Antibody Fv variants against ribosomal protein mS42

The target is small ribosomal subunit protein mS42 from Schizosaccharomyces pombe.

Target sequence: MSFQQRFARALDVGYKNFLSKDAVRNIFAYDNHLRGLVQKECKIHQTPYRVPSDLMVQSASDPARANLFNYSSQLVNHDFFFSGLISPERPSADADLGAINLKPGIDASFGSFGELKSQMVDVGNSVFGDGWLWLVYSPEKSLFSLLCTYNASNAFLWGTGFPKFRTNAIVPLLCVNLWQYAYLDDYGLNGKKMYITKWWDMINWTVVNNRFQATRIESL

Starting Fv, numbered sequentially along each chain: VH: QIQLVQSGSELKKPGASVKVSCKASGYTFTYYYMHWVRQAPGQGLEWIGWINTNTGNPTYAEDFKGRFVFSLDTSVSTAYLQISSLKAEDTAVYFCARDFRSNNGAFDIWGQGTTVTVSS VL: DIQMTQSPSFLSASVGDRVTITCRASQSISSYLAWYQQKPGQPPKLLIYAASSLQSGVPDRFSGSGSGTDYTLTISSLQAEDVAVYYCQQSHSTPYTFGGGTKVEIK

Predicted complex (target, then binder):
Amino acid sequence: MSFQQRFARALDVGYKNFLSKDAVRNIFAYDNHLRGLVQKECKIHQTPYRVPSDLMVQSASDPARANLFNYSSQLVNHDFFFSGLISPERPSADADLGAINLKPGIDASFGSFGELKSQMVDVGNSVFGDGWLWLVYSPEKSLFSLLCTYNASNAFLWGTGFPKFRTNAIVPLLCVNLWQYAYLDDYGLNGKKMYITKWWDMINWTVVNNRFQATRIESL
Amino acid sequence: QIQLVQSGSELKKPGASVKVSCKASGYTFTYYYMHWVRQAPGQGLEWIGWINTNTGNPTYAEDFKGRFVFSLDTSVSTAYLQISSLKAEDTAVYFCARDFRSNNGAFDIWGQGTTVTVSS
Amino acid sequence: DIQMTQSPSFLSASVGDRVTITCRASQSISSYLAWYQQKPGQPPKLLIYAASSLQSGVPDRFSGSGSGTDYTLTISSLQAEDVAVYYCQQSHSTPYTFGGGTKVEIK
């Protein structure tokens, strides 16, 4: 199922109290444009066309293919962001179950969900420029934490061999898009704080918990 | 249809124990934290703590650690509050309340309350 | 602990009046704020959650606003059935705490 097909309802009606349908459509038009750029970069570098996550990994340590990395990483980040939202098709109690399972770890790491929200809003609003804010989990420390990445950087390849990345034992669980195109249409240049605040209410904690539980199974 | 039904009022002497029950119906019991809140006569509301209905792990406000114990019987969708070594100042109405969403902390469904009276 | 200072503690107003109740937190609570109505002999009833979201089944004359440390419950046109004690409650940090209450009466 294509990226557009997976989010057909959101493209039709938007995310109530968060993003209008026109804002969602503009973001997806940009996503589609980036897919075209990935295809062009694959031709330029004679790289076989693959899913964005494969292209992201293949290009991460190659300065000559920096454009391919940036475009493919941004596509991966878009997918992770939208897949973590409460769907307009399924506004459900499933989000509540995820939160109930995550609460002990969130409380241990941040004190509460309320304190996590305050930190995400404050940290996200303090990002100057374009980037992403992530909730990540460290199996080694048994703690959740926040991570900022700039431009098209991501938490999946944090610490890899390209100079600004390294391989790390952290697992991304959730992200919010802080590029201006994500919030400009509905919130304006001065509305970034409100955008992050409204995004918080749209988090699908069942998805976040599923991502978290997958890491625990692998570490056993 | 969603409701929390609590056990009846209790009259106790100092030093006794009481166990208040809170039976949930109309929703999936293990999907929402259960909270306990008390209200002394003529007083405001005081949060006692919560219990994770999926794991059974409780959390208590500092003033309630020790004598106040939360427990569950998930087979009958019931939460319990036990208070040991009762004191006169424990006289209050005790409410169970459902956390609207575990990441929100607002209580959308309340039990009817159980009056516990401690007098010599 | 986060202290919730609620004012006024008592108010008396006529049917149709606009009523405003305020709640101040001792630190920012990021809209983790609920409002409850409690009538004599009854449990509290949730009116507003997340500072401004109206609970299902609550009349739209009730509204909530505010951010940071300062929050407001507004009854746009007071009705006779609105006689009650009103409480704010924060859920930003444990222990969860309530305001002292506001008793609303009809003149």
């Amino acid at each position: 199922m294509s990226f557009q097909q997976r989010f057909a309802r959101a493209l039709d009606v938007g995310y109530k109290n968060f993003l209008s349908k026109d804002a969602v459509r503009n973001i997806f038009a940009y996503d589609n444009h980036l897919r075209g750029l990935v295809q062009k970069e694959c031709k330029i570098h004679q790289t076989p066309y693959r899913v964005p996550s494969d292209l992201m990994v293949q290009s991460a340590s190659d300065p000559a293919r920096a454009n391919l990395f940036n475009y493919s990483s941004q596509l991966v980040n878009h997918d992770f962001f939208f897949s973590g939202l409460i769907s307009p098709e399924r506004p459900s109690a499933d989000a509540d179950l995820g939160a109930i399972n995550l609460k002990p770890g969130i409380d241990a790491s941040f004190g509460s969900f309320g304190e996590l929200k305050s930190q995400m809003v404050d940290v996200g609003n303090s990002v100057f420029g374009d980037g992403w804010l992530w909730l990540v989990y460290s199996p080694e420390k048994s703690l959740f934490s926040l991570l900022c990445t700039y431009n098209a950087s991501n938490a999946f390849l944090w610490g890899t061999g390209f100079p600004k990345f390294r391989t790390n034992a952290i697992v991304p669980l959730l992200c919010v898009n802080l590029w201006q195109y994500a919030y400009l249409d509905d919130y304006g240049l001065n509305g970034k704080k409100m955008y992050i605040t409204k995004w918080w209410d749209m988090i699908n904690w069942t998805v976040v918990n599923n991502r978290f539980q997958a890491t625990r199974i692998e570490s056993l | 249809q969603i409701q929390l039904v609590q056990s009846g009022s209790e009259l106790k002497k100092p030093g006794a124990s009481v166990k208040v029950s809170c039976k949930a119906s109309g929703y999936t019991f293990t999907y929402y934290y259960m909270h306990w809140v008390r209200q002394a006569p003529g007083q405001g509301l005081e949060w006692i703590g919560w219990i994770n209905t999926n794991t059974g792990n409780p959390t208590y406000a500092e003033d309630f650690k020790g004598r106040f114990v939360f427990s569950l019987d998930t087979s009958v969708s019931t939460a319990y509050l036990q208070i040991s070594s009762l004191k006169a100042e424990d006289t209050a109405v005790y409410f169970c309340a459902r956390d609207f969403r575990s990441n929100n902390g607002a209580f959308d469904i309340w039990g009817q309350g159980t009056t516990v009276t401690v007098s010599s | 602990d986060i202290q919730m200072t609620q004012s006024p503690s008592f108010l008396s107003a006529s049917v149709g009046d606009r009523v405003t109740i305020t709640c101040r937190a001792s630190q920012s609570i990021s809209s983790y704020l609920a409002w409850y109505q409690q009538k004599p002999g009854q449990p509290p009833k949730l009116l507003i959650y997340a500072a401004s979201s109206l609970q299902s089944g609550v009349p739209d004359r009730f509204s909530g606003s505010g951010s940071g440390t300062d929050y407001t419950l507004t009854i746009s046109s007071l009705q006779a059935e609105d006689v009650a004690v009103y409480y704010c409650q924060q859920s930003h940090s444990t222990p969860y705490t309530f305001g002292g209450g506001t008793k609303v009466e009809i003149k």

All structures here are computer predictions, and the effect of each mutation is inferred from them rather than measured.

The first variant carries VH F100N, and predicted binding is reduced relative to the starting Fv, which remains the template. VH Phe100, in CDR-H3, has no consistent contact with the target, yet with asparagine there the Fv cannot be placed reliably. The contacts do not explain this, although the aromatic ring may support the shape of the loop.

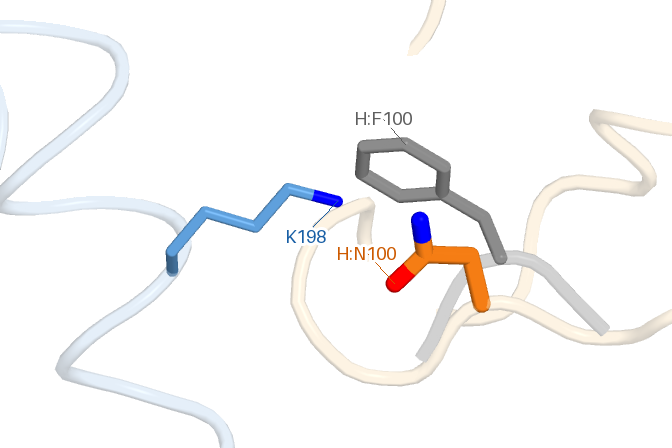
VH F100N near target Lys198, with the old binder overlaid on the new pose, the old side chain gray, the new one orange and the target blue. These views use one predicted model apiece and draw its polar contacts as dashes; only those that persist from model to model count as bonds in the text.

With VH S102M, also in CDR-H3, the modelled interaction gets weaker. VH Ser102 only grazes target Asp96, Ala99, Ile100, Lys103 and Phe113. The variant has no well-defined binding position, perhaps because a long, flexible methionine fits poorly against these helical residues. Serine stays.

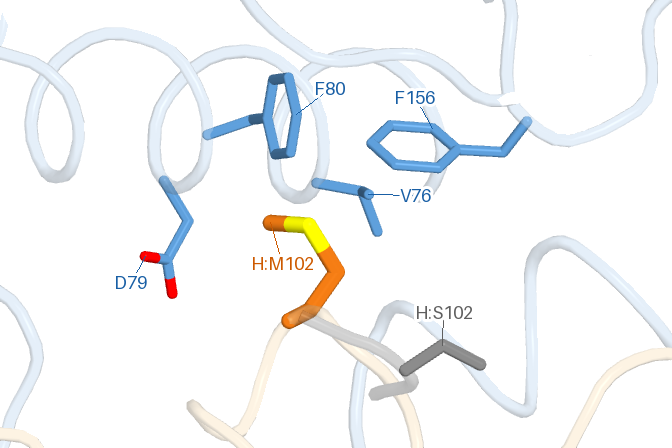
VH S102M with target Val76, Asp79, Phe80 and Phe156, the old binder overlaid on the new pose.

VH S102V is predicted to be damaging, though with some doubt, and is not kept. Valine is compact and nonpolar, but it leaves the placement of the Fv uncertain, so there are no dependable new contacts to explain the result.

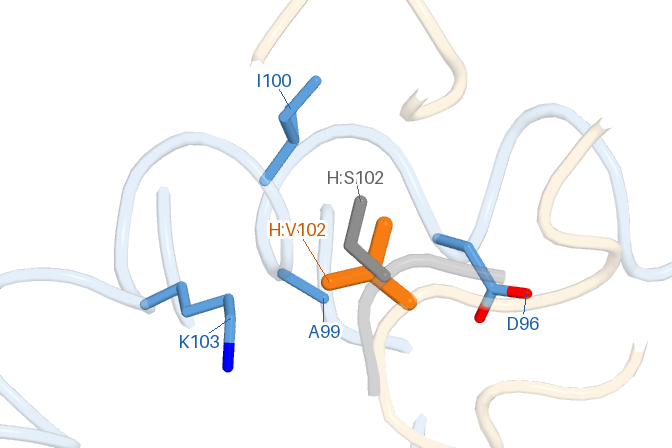
VH S102V with target Asp96, Ala99, Ile100 and Lys103.

With VH S102T, predicted affinity rises. Where serine made glancing contacts, threonine packs against target Ile100 and Lys103 and hydrogen bonds to the Ile100 backbone. Elsewhere, VH Tyr31 meets target Ile100 and VH Trp50 meets target Asp107. Threonine adds a methyl group while keeping a hydroxyl, which plausibly gives a closer fit in this loop. This variant becomes the template.

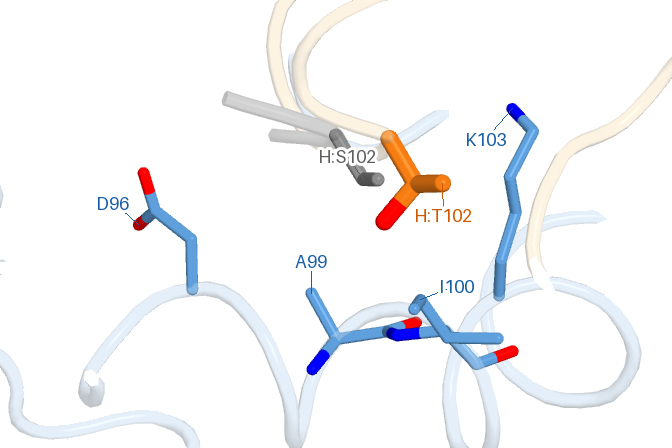
VH S102T with target Asp96, Ala99, Ile100 and Lys103.

Further along CDR-H3, VH N104Y greatly improves predicted binding and is carried forward. The asparagine had no stable partner, whereas the longer tyrosine reaches target Asp201 and forms a hydrogen bond. The contact between VH Trp50 and target Asp107 is lost. The added reach may help anchor this template, though one bond need not account for the whole gain.

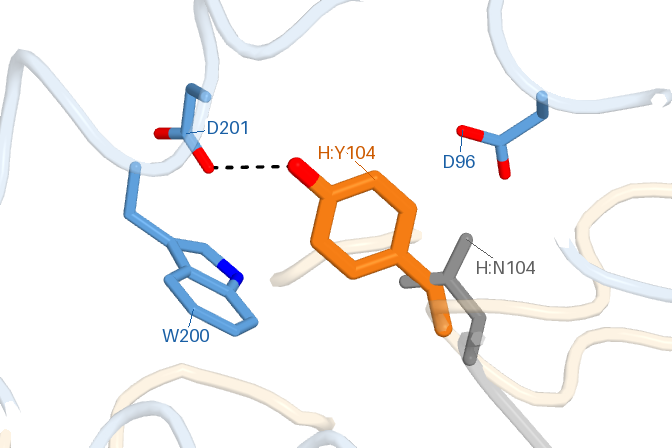
VH N104Y with target Asp96, Trp200 and Asp201.

When VL S30W in CDR-L1 is combined with VL H92L in CDR-L3, predicted affinity falls sharply. In the template, VL Ser30 lies against target Lys117 and hydrogen bonds to it and to Ser118. VL His92 covers target Gly114 and Glu115, with hydrogen bonds to Ser112, Gly114 and Ser118. The variant has no reliable pose and is set aside. Tryptophan may crowd this polar patch, and leucine cannot form side-chain hydrogen bonds, but their effects are not separated.

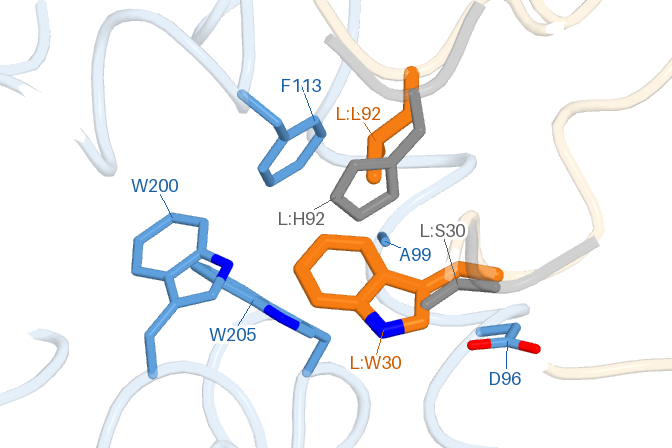
VL S30W and H92L with target Asp96, Ala99, Phe113, Trp200 and Trp205, the old binder overlaid on the new pose.

The pairing of VH N103S with VL H92Y is predicted to be advantageous. VH Asn103 simply rested on target Phe113. The smaller serine keeps that contact, adds target Trp205 and hydrogen bonds to target Asp96 through both backbone and side chain. VL Tyr92 retains most of the histidine contacts and packs against target Ser118, but loses the bond to the Gly114 backbone. VL Ser93 also loses its bond to target Glu115. Either mutation could supply the gain, and both enter the template.

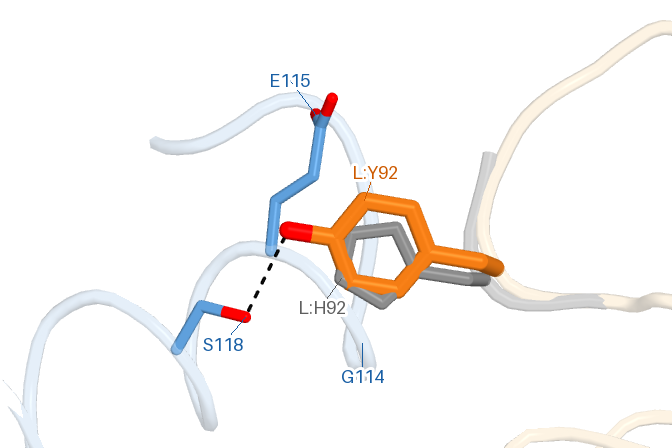
VL H92Y with target Gly114, Glu115 and Ser118.

Next come VH N52Y in CDR-H2 and VL Y32L in CDR-L1, and the modelled interaction gets much weaker. VL Tyr32 lay across target Phe113, Gly114 and Lys117 and hydrogen bonded to Trp200. The Fv now sits differently, with the leucine against target Ile100, Lys103 and Phe113. VH Asn52 brushed target Ile100 and Pro104, while its replacement finds no steady partner. Losing the VL ring and hydroxyl is a plausible cause, but the added VH bulk may contribute. Neither mutation is kept.

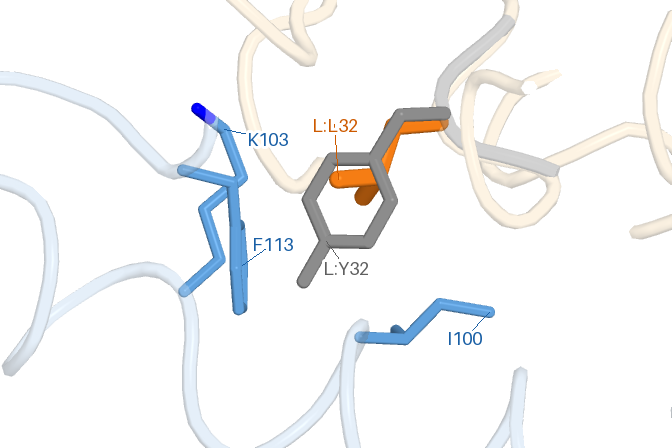
VL Y32L with target Ile100, Lys103 and Phe113, the old binder overlaid on the new pose.

VH Y31D in CDR-H1, together with VL Y92L, leaves predicted binding essentially unchanged. Aspartate makes only faint contact with target Leu97, where tyrosine had packed. VL Leu92 preserves the backbone bond to target Ser112 and the packing on Gly114 and Glu115, but lets go of Ser118. VL Ser30 also loses some contacts, while VH Thr102 gains packing on target Ile100. The template stays as it is. Tolerance of leucine here suggests that VL S30W drove the earlier loss, although the backgrounds differ.

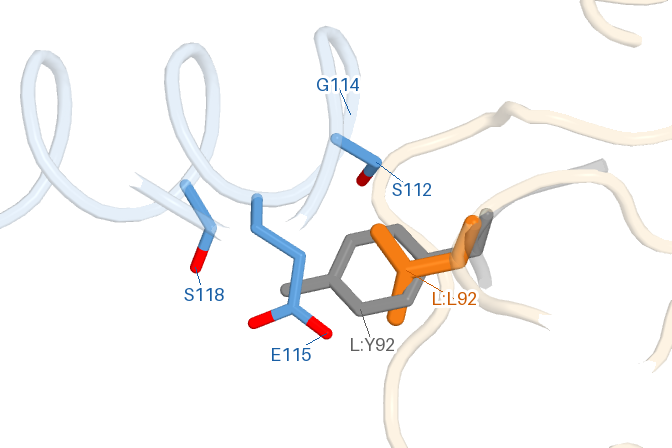
VL Y92L with target Ser112, Gly114, Glu115 and Ser118.

On its own, VH Y31V is predicted to be tolerated, with no clear gain, and is not adopted. Valine rests on target Leu97 as tyrosine did, so this contact appears not to need an aromatic ring.

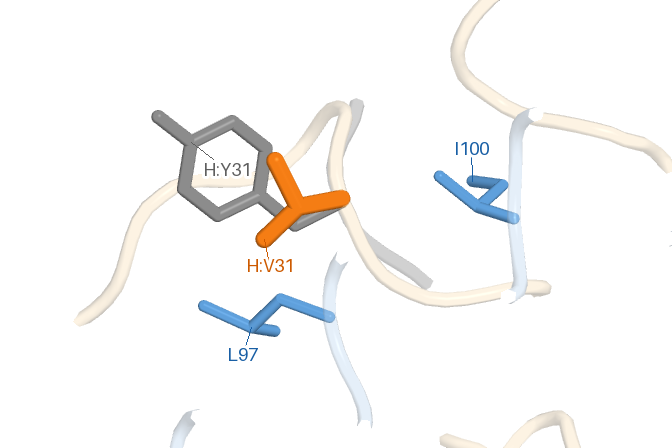
VH Y31V with target Leu97 and Ile100.

With VH Y31N and VL S93R, the modelled interaction gets stronger. VH Asn31 maintains the packing on target Leu97. In CDR-L3, VL Ser93 scarcely reached target Glu115, whereas the long, positively charged arginine forms a salt bridge with it. That charge pairing is a reasonable explanation, but neither mutation is tested alone. Both pass into the template.

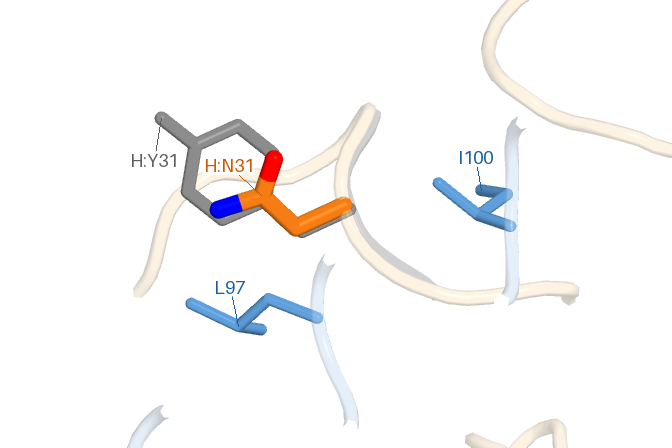
VH Y31N with target Leu97 and Ile100.

A variant combining VH W50Q in CDR-H2 with VH Y104N has about the same predicted affinity, and the template is retained. Glutamine loses most of the tryptophan's contact with target Lys103, and asparagine gives up the bond to target Asp201. VH Arg101 also stops packing on target Asp96. New hydrogen bonds may compensate, from VH Asn52 to the target Ile100 backbone and from VH Ser103 to target Trp205. The value of VH Tyr104 thus seems to depend on the surrounding sequence.

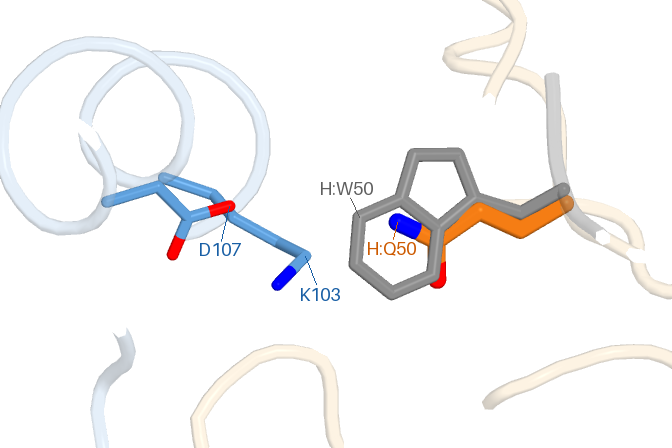
VH W50Q with target Lys103 and Asp107.

After VH T102I, predicted binding is little changed. Isoleucine keeps the backbone hydrogen bond that threonine now makes to target Asp96, packs on the same Ala99 and Lys103, and adds Ile100. A hydroxyl therefore appears unnecessary in this template, even though valine probably lowered predicted binding in the starting Fv. Threonine stays.

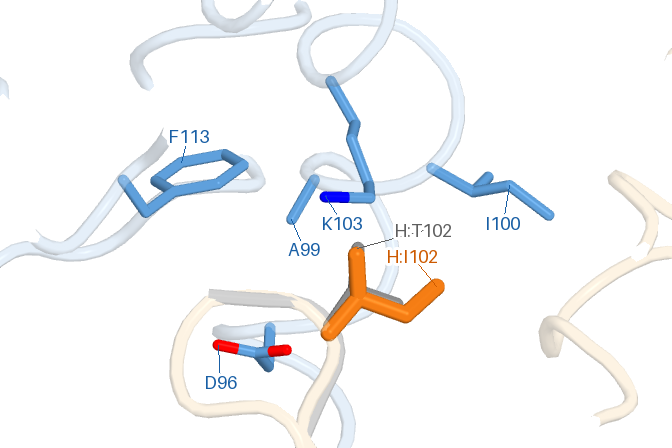
VH T102I with target Asp96, Ala99, Ile100, Lys103 and Phe113.

Together, VH Y32K in CDR-H1 and VL S30W are predicted to be severely damaging and are discarded. VH Tyr32 packed against target Leu97, and VL Ser30 bonded to target Lys117 and Ser118, but the variant has no dependable placement. Tryptophan again comes under suspicion, although a charged lysine beside the target's nonpolar leucine could also be costly.

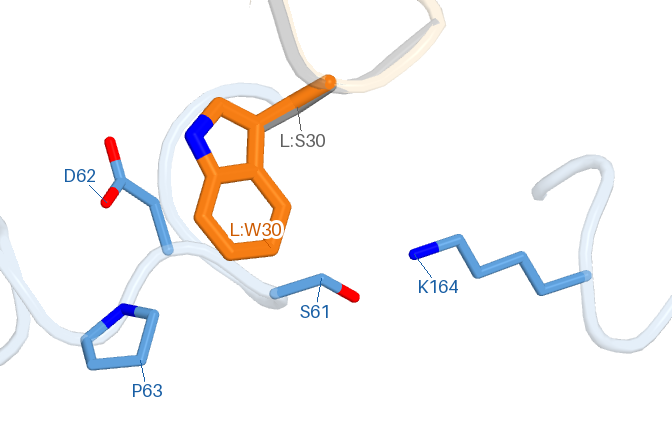
VL S30W with target Ser61, Asp62, Pro63 and Lys164, the old binder overlaid on the new pose.

The best design carries VH Y31N, S102T, N103S and N104Y with VL H92Y and S93R. Its interface is modelled with confidence, and its predicted binding is far stronger than that of the starting Fv.

Final sequence: VH: QIQLVQSGSELKKPGASVKVSCKASGYTFTNYYMHWVRQAPGQGLEWIGWINTNTGNPTYAEDFKGRFVFSLDTSVSTAYLQISSLKAEDTAVYFCARDFRTSYGAFDIWGQGTTVTVSS VL: DIQMTQSPSFLSASVGDRVTITCRASQSISSYLAWYQQKPGQPPKLLIYAASSLQSGVPDRFSGSGSGTDYTLTISSLQAEDVAVYYCQQSYRTPYTFGGGTKVEIK

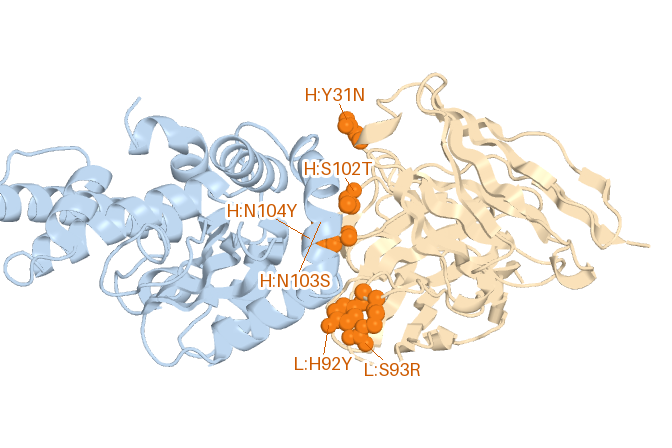
The final complex, with the target pale blue, the binder pale orange and side chains that differ from the start as orange spheres.

Against this largely helical site, the predictions favor compact residues in the middle of CDR-H3. Threonine or, in the later template, isoleucine at VH 102 packs on target Ala99 and Lys103, while VH Ser103 bonds to target Asp96 and meets Phe113 and Trp205. VH Tyr104 reaches target Asp201, with a benefit that depends on context. In CDR-H1, VH Tyr32 and Tyr33 cover target Leu97, Ile100 and Lys103, and VH 31 accepts varied side chains.

Along target Ser112 to Ser118, the predictions favor a small polar residue at VL 30, tyrosine at VL 32, a packing residue such as tyrosine or leucine at VL 92, and arginine at VL 93 opposite target Glu115. They argue against asparagine at VH 100, and against methionine and probably valine at VH 102. VL S30W, VL Y32L, VH N52Y and VH Y32K are also best avoided, though each is seen only in paired mutations.